The target is a DUF2750 domain-containing protein from Thalassospira lucentensis: MSAQTNSTQTNPAPNTDRYTDFLTAVADFEGVWGLYRNGWLIYPGADDQAFCPFFPSQDAAADWEEGAKTGYIPTAITLVELMEGVLPDLAKNNVAAGIFPTRTDGPFLPSHDQLARDLITAFKASLGSK

The starting design is a 67-residue minibinder: MELSEKDKEFIKFFLEMLRENFPDLDEEEEEKVKRFMAIALKYADDGFTEKQVYSFVEVMFRLLKRR

In silico complex, binder last:
Amino acid sequence: MSAQTNSTQTNPAPNTDRYTDFLTAVADFEGVWGLYRNGWLIYPGADDQAFCPFFPSQDAAADWEEGAKTGYIPTAITLVELMEGVLPDLAKNNVAAGIFPTRTDGPFLPSHDQLARDLITAFKASLGSK
Amino acid sequence: MELSEKDKEFIKFFLEMLRENFPDLDEEEEEKVKRFMAIALKYADDGFTEKQVYSFVEVMFRLLKRR
């Protein structure tokens, strides 16, 4: 999957990088969506890599869950709860954060440090936007 | 965690504003906000501009109102 150039020219289609789209949505919503039922979903991934999925919207979470048939409920997580609680707990338990899986594409699996940096960078950038 | 002198002053100023606007904020919620601020300062290599600080406070106000 090739990265697109960072041109600011008019582009009617969303950028092609789902990870960047996720970061933008999280900054705008000031939170993420996960799948919850007595705890956040931990889903078996490829090659024994379990992940906890996160989504940019309730609809994205619901759509993925419908295909995965987990029975978990789309549930919002504030950016504060995500950064101070949920992500550190995943790191402690060696569970990857699985970013924005879809029915056809697996999640992005950034390291916990890279994800935290990307989220704060997007958050900081949003603070200067009016 | 290594905080610069500017970062410590930012946290102090922010906490003063938080307490003034949310006198009912319990200690657990305040500690969560402090941990989030420490994370934000850790990953914001160039810190926050003055404009960003005011927006940051506004975001915290919105998120605390959701509770």

The site on the target is mostly helical. Leu79, Val80, Met83, Ile120, Phe123 and Leu127 form a hydrophobic surface, bordered by the charges of Glu30, Glu84, Asp113, Arg117 and Lys124. The binder covers it with its second and third helices and the loop between them.

All structures and outcomes here are computed predictions for the interface, not measurements. Each step is compared with the reference, meaning the best design so far, which at first is the starting design.

The first step combines I39V, A40E and L63I, and the predicted effect is much weaker binding. In the reference, the binder's Ile39 rests on the target's Met83 and Ile120, Ala40 grazes Ile120, and Leu63 meets Thr78. The variant cannot be placed reliably on the target. A new charge beside a hydrophobic surface could be costly, but the three substitutions cannot be judged separately.

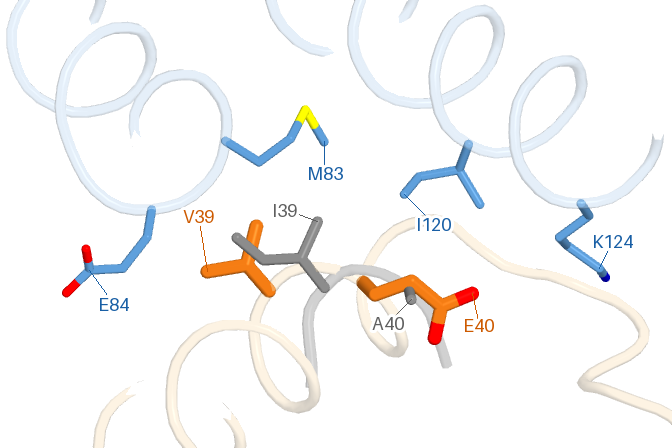
I39V and A40E near the target's Met83, Glu84, Ile120 and Lys124, with old side chains in gray, new ones in orange and target residues in blue. Here and below, any dashes link polar atoms that lie close in one sampled model; the text goes by what most predictions agree on, which may be fewer bonds.

For the binder carrying F36W, Q52D and S55D, predicted association is strongly disfavored. The binder shifts, and position 36 trades its packing on the target's Leu79, Val80, Met83 and Phe123 for a hydrogen bond to Glu84. Asp52 loses the glutamine's hold on the target's Lys124 and Leu127, while Asp55 leaves Leu127 for a salt bridge with Lys124. The new polar contacts apparently cannot repay the lost packing.

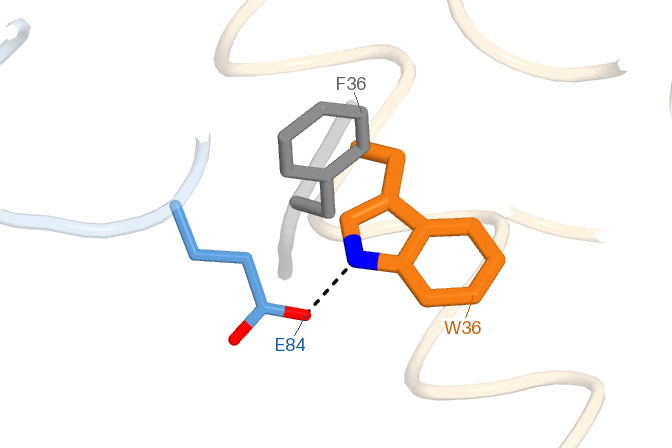
F36W and the target's Glu84, with the old binder laid onto the new pose.

When K32R is introduced, predicted binding holds steady. The binder's Lys32 leans against the target's Glu84, and arginine turns this into a salt bridge. It may add little because the binder's Arg35 already pairs with that glutamate. The reference keeps its lysine.

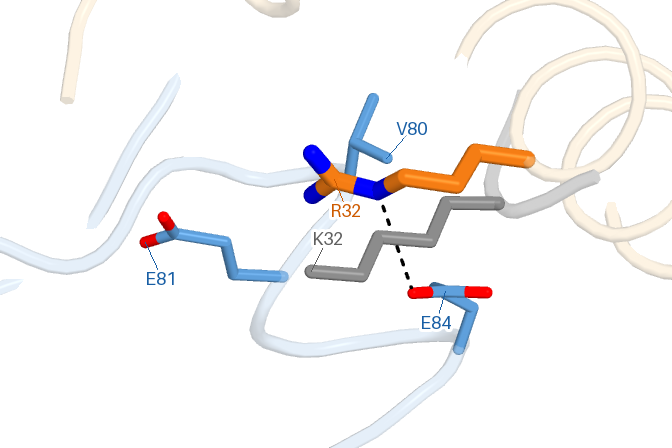
K32R beside the target's Val80, Glu81 and Glu84.

Against the reference, V59L computes as a loss for binding. Leucine touches the same target residues as valine, Glu30 and Phe123. The extra bulk finds no new partner, which suggests that room here is limited.

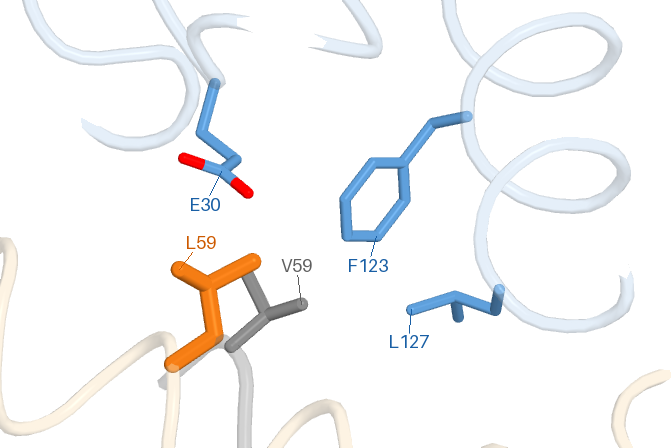
V59L with the target's Glu30, Phe123 and Leu127.

The binder bearing F36I, Q52K and V59N is predicted to stick far worse than the reference, and it finds no dependable pose. It gives up the aromatic ring at 36, puts a positive charge where Gln52 met the target's Lys124, and makes the side chain facing the target's Phe123 at 59 polar. Any of these could contribute.

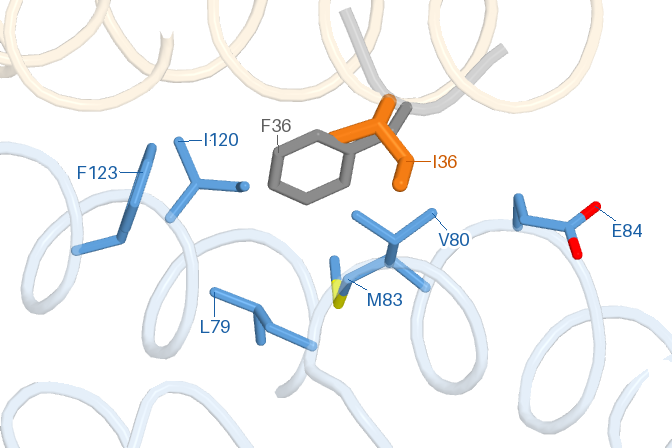
F36I laid onto the earlier pose, among the target's Leu79, Val80, Met83, Glu84, Ile120 and Phe123.

The expected effect of R62W is weaker binding. The binder's Arg62 forms a salt bridge with the target's Glu30, whereas tryptophan only brushes Thr78, and nearby contacts rearrange. This acidic edge seems better served by a positive charge than by a large ring.

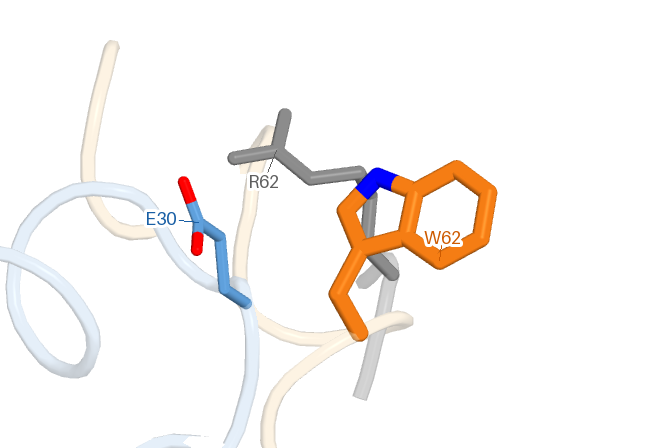
R62W next to the target's Glu30.

With R35Q, F36K and K51F together, association is heavily disfavored in the prediction, and no convincing complex emerges. The binder loses the charge that pairs with the target's Glu84, and lysine replaces the ring on the hydrophobic patch. Lys51 had only skimmed the target's Gly128. Burying a charge at 36 is a plausible culprit, though this step does not isolate it.

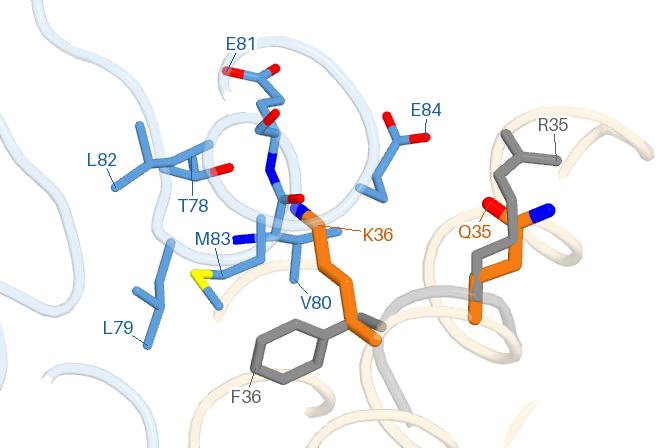
F36K and R35Q laid onto the earlier pose, along the target's stretch from Thr78 to Glu84.

Introducing S55Y leaves modelled binding about level. Like serine, tyrosine lies against the target's Leu127, and it also reaches Gly128. Meanwhile the binder's Arg62 comes close to the target's Lys130, a like charge that may offset the added contact. Serine stays.

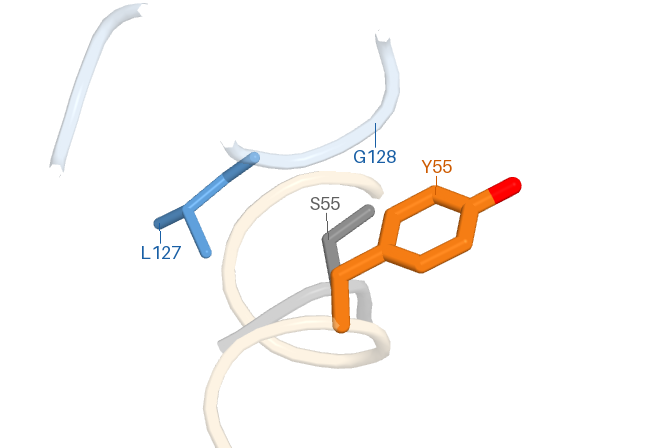
S55Y against the target's Leu127 and Gly128.

The computed outcome for F56Y is sharply negative. Both rings sit on the target's Phe123 and Leu127, so the contacts alone do not explain the drop. One possibility is that the added hydroxyl is buried without a hydrogen-bonding partner.

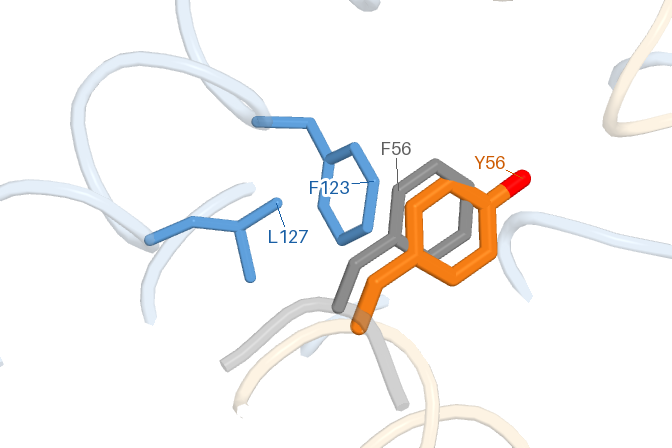
F56Y facing the target's Phe123 and Leu127.

The binder bearing I39M is expected to stick less well than the reference. Methionine keeps the contact with the target's Met83 but lets go of Ile120, and the salt bridge from the binder's Asp45 to the target's Arg117 disappears. A flexible, unbranched chain may fill this space less snugly than isoleucine.

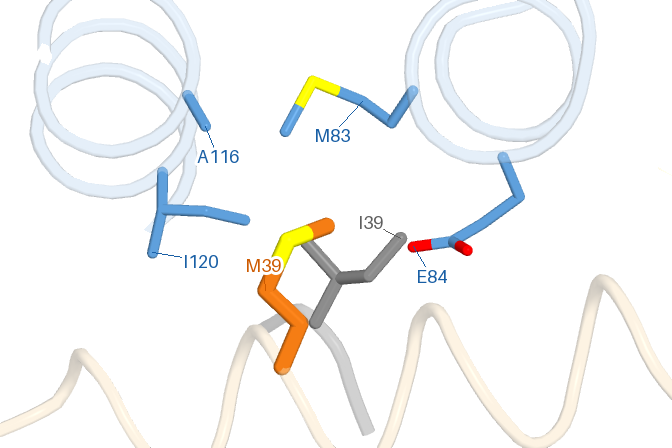
I39M among the target's Met83, Glu84, Ala116 and Ile120.

Y43W is predicted to make binding neither stronger nor weaker. Tryptophan covers the same target residues as tyrosine, namely Asp113, Ala116, Arg117 and Ile120, but lacks its hydrogen bond to Asp113. Broad aromatic coverage may matter more than that bond. Tyrosine is retained.

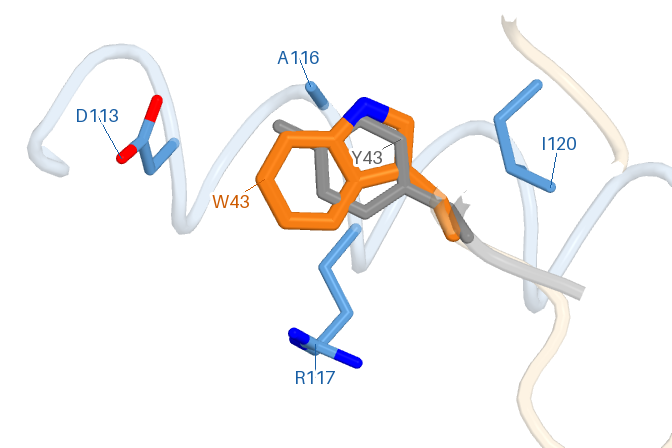
Y43W over the target's Asp113, Ala116, Arg117 and Ile120.

For the binder carrying F48L, predicted association is on par with the reference, so the substitution is not kept. In the binder's loop, phenylalanine touches the target's Lys124 and Leu127, while leucine reaches only Lys124. The binder's Ile39 also slips off the target's Ile120, so neither lost contact looks essential.

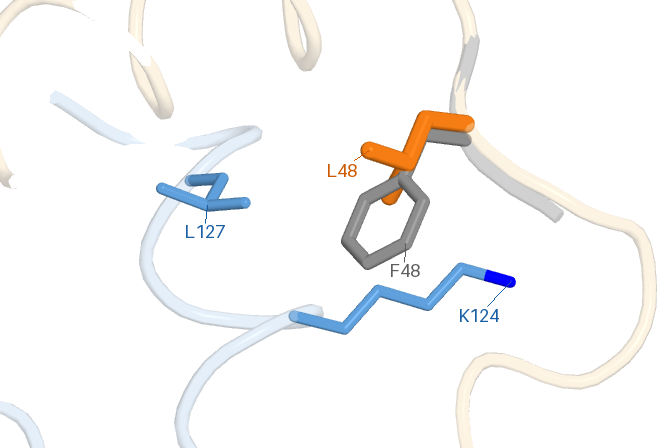
F48L beside the target's Lys124 and Leu127.

When I39A is introduced, predicted binding declines. Alanine hardly reaches the target's Met83 and Ile120, probably leaving a gap where isoleucine packed. Since methionine also falls short, the position appears to need the right shape as well as enough volume.

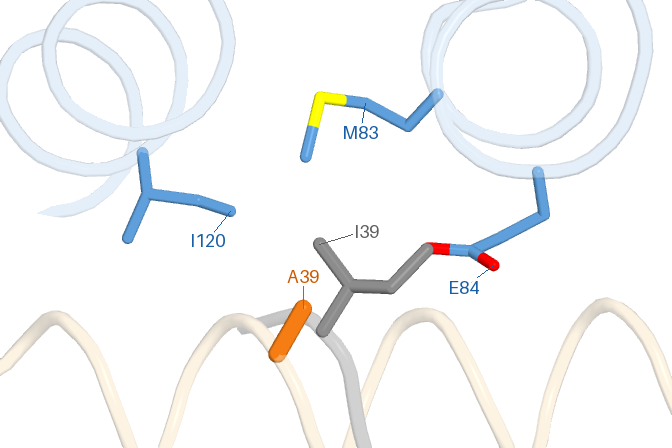
I39A opposite the target's Met83, Glu84 and Ile120.

Against the reference, L63M computes as a gain for binding. Leucine packs only against the target's Thr78, but methionine also reaches Glu30, Leu79 and Val80. The binder's Arg66 gains a hydrogen bond to the backbone of the target's Glu30 as well. The long, pliable side chain seems to reach hydrophobic surface that leucine leaves unused. This design becomes the reference.

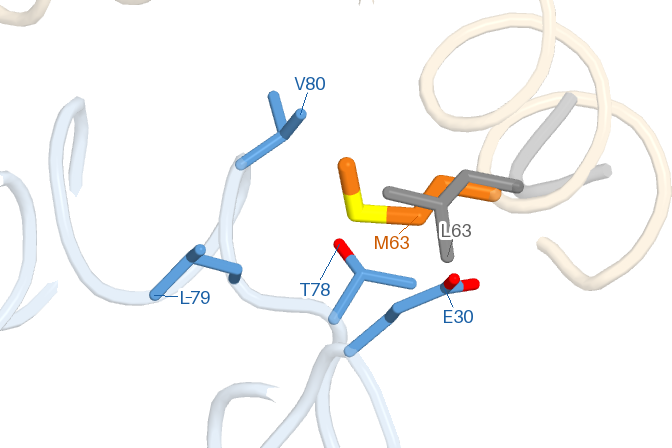
L63M with the target's Glu30, Thr78, Leu79 and Val80.

The binder bearing S55L is modelled to stick worse than this new reference, in which Ser55 hydrogen bonds to the backbone of the target's Gly128. Leucine keeps the packing on Leu127 but loses that bond, and the binder's Gln52 loses its own to the target's Lys124 backbone. Tyrosine was tolerated earlier, so the lost bonds are a likelier cause than size alone.

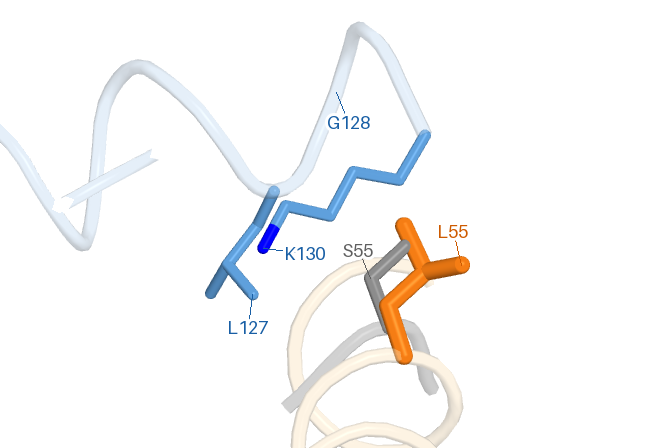
S55L near the target's Leu127, Gly128 and Lys130.

The predicted effect of V59A is stronger binding. Alanine still touches the target's Phe123 but withdraws from Glu30, and the binder's Arg66 now packs against the target's Phe29. Together with the earlier loss for leucine, this suggests that a small side chain lets the helix settle more comfortably. The reference now carries both L63M and V59A.

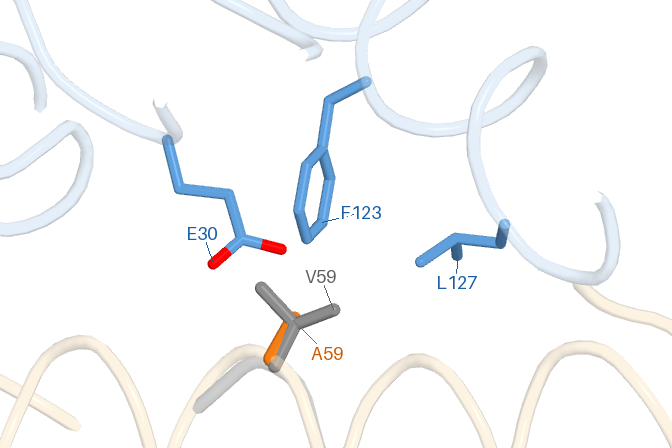
V59A facing the target's Glu30, Phe123 and Leu127.

For the binder carrying K34R, F61K and R67Q, predicted association is favored over the reference, and all three are kept. Positions 34 and 61 make no lasting contact with the target before or after. Arg67 only grazed the target's Glu81, whereas Gln67 packs against it and hydrogen bonds to Thr78. That is the visible change at the interface, but the other two substitutions may also contribute, perhaps through the binder's own fold.

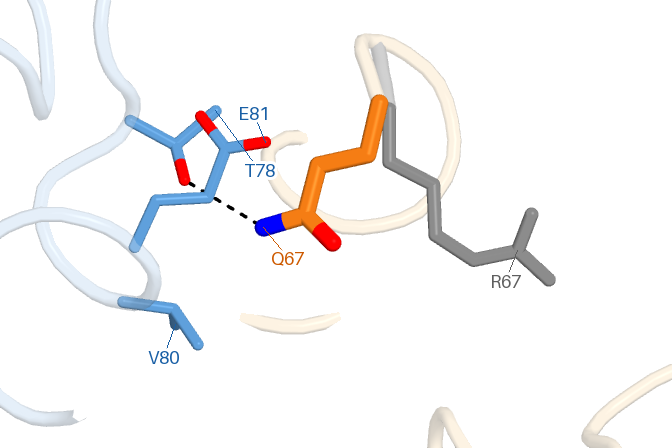
R67Q with the target's Thr78, Val80 and Glu81.

The best design overall combines K34R, V59A, F61K, L63M and R67Q: MELSEKDKEFIKFFLEMLRENFPDLDEEEEEKVRRFMAIALKYADDGFTEKQVYSFVEAMKRMLKRQ

It is predicted to bind far better than the starting design, and its interface is modelled with confidence.

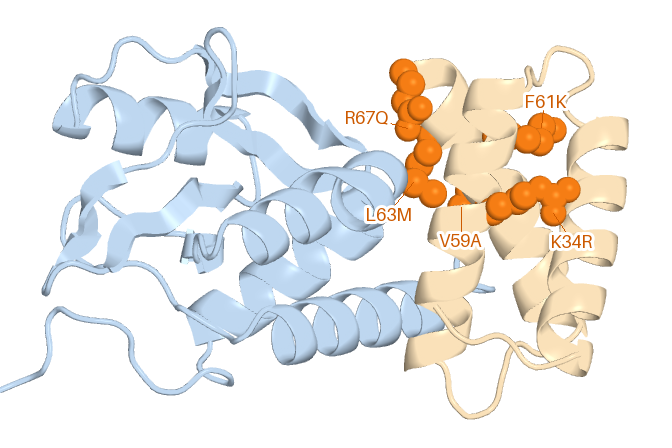
The whole final complex, with the target in pale blue, the binder in pale orange and side chains that differ from the start as orange spheres.

The predictions favor a binder that covers this target's hydrophobic surface with closely fitting side chains. That means isoleucine at 39 against the target's Met83 and Ile120, phenylalanine at 56 against Phe123 and Leu127, a small alanine at 59, and methionine at 63 reaching Leu79 and Val80. Phe36 sits centrally, and every variant replacing it fares much worse, though always alongside other substitutions. Position 43 accepts either tyrosine or tryptophan, and 48 either phenylalanine or leucine.

Around the rim, the favored design pairs its Arg35 and Arg62 with the target's Glu84 and Glu30. Its Gln52, Ser55 and Arg66 hydrogen bond to the target's backbone, and Gln67 to Thr78. The predictions argue against a hydroxyl on the ring at 56, extra bulk at 59, alanine or methionine at 39, leucine at 55, and trading the charge at 62 for tryptophan.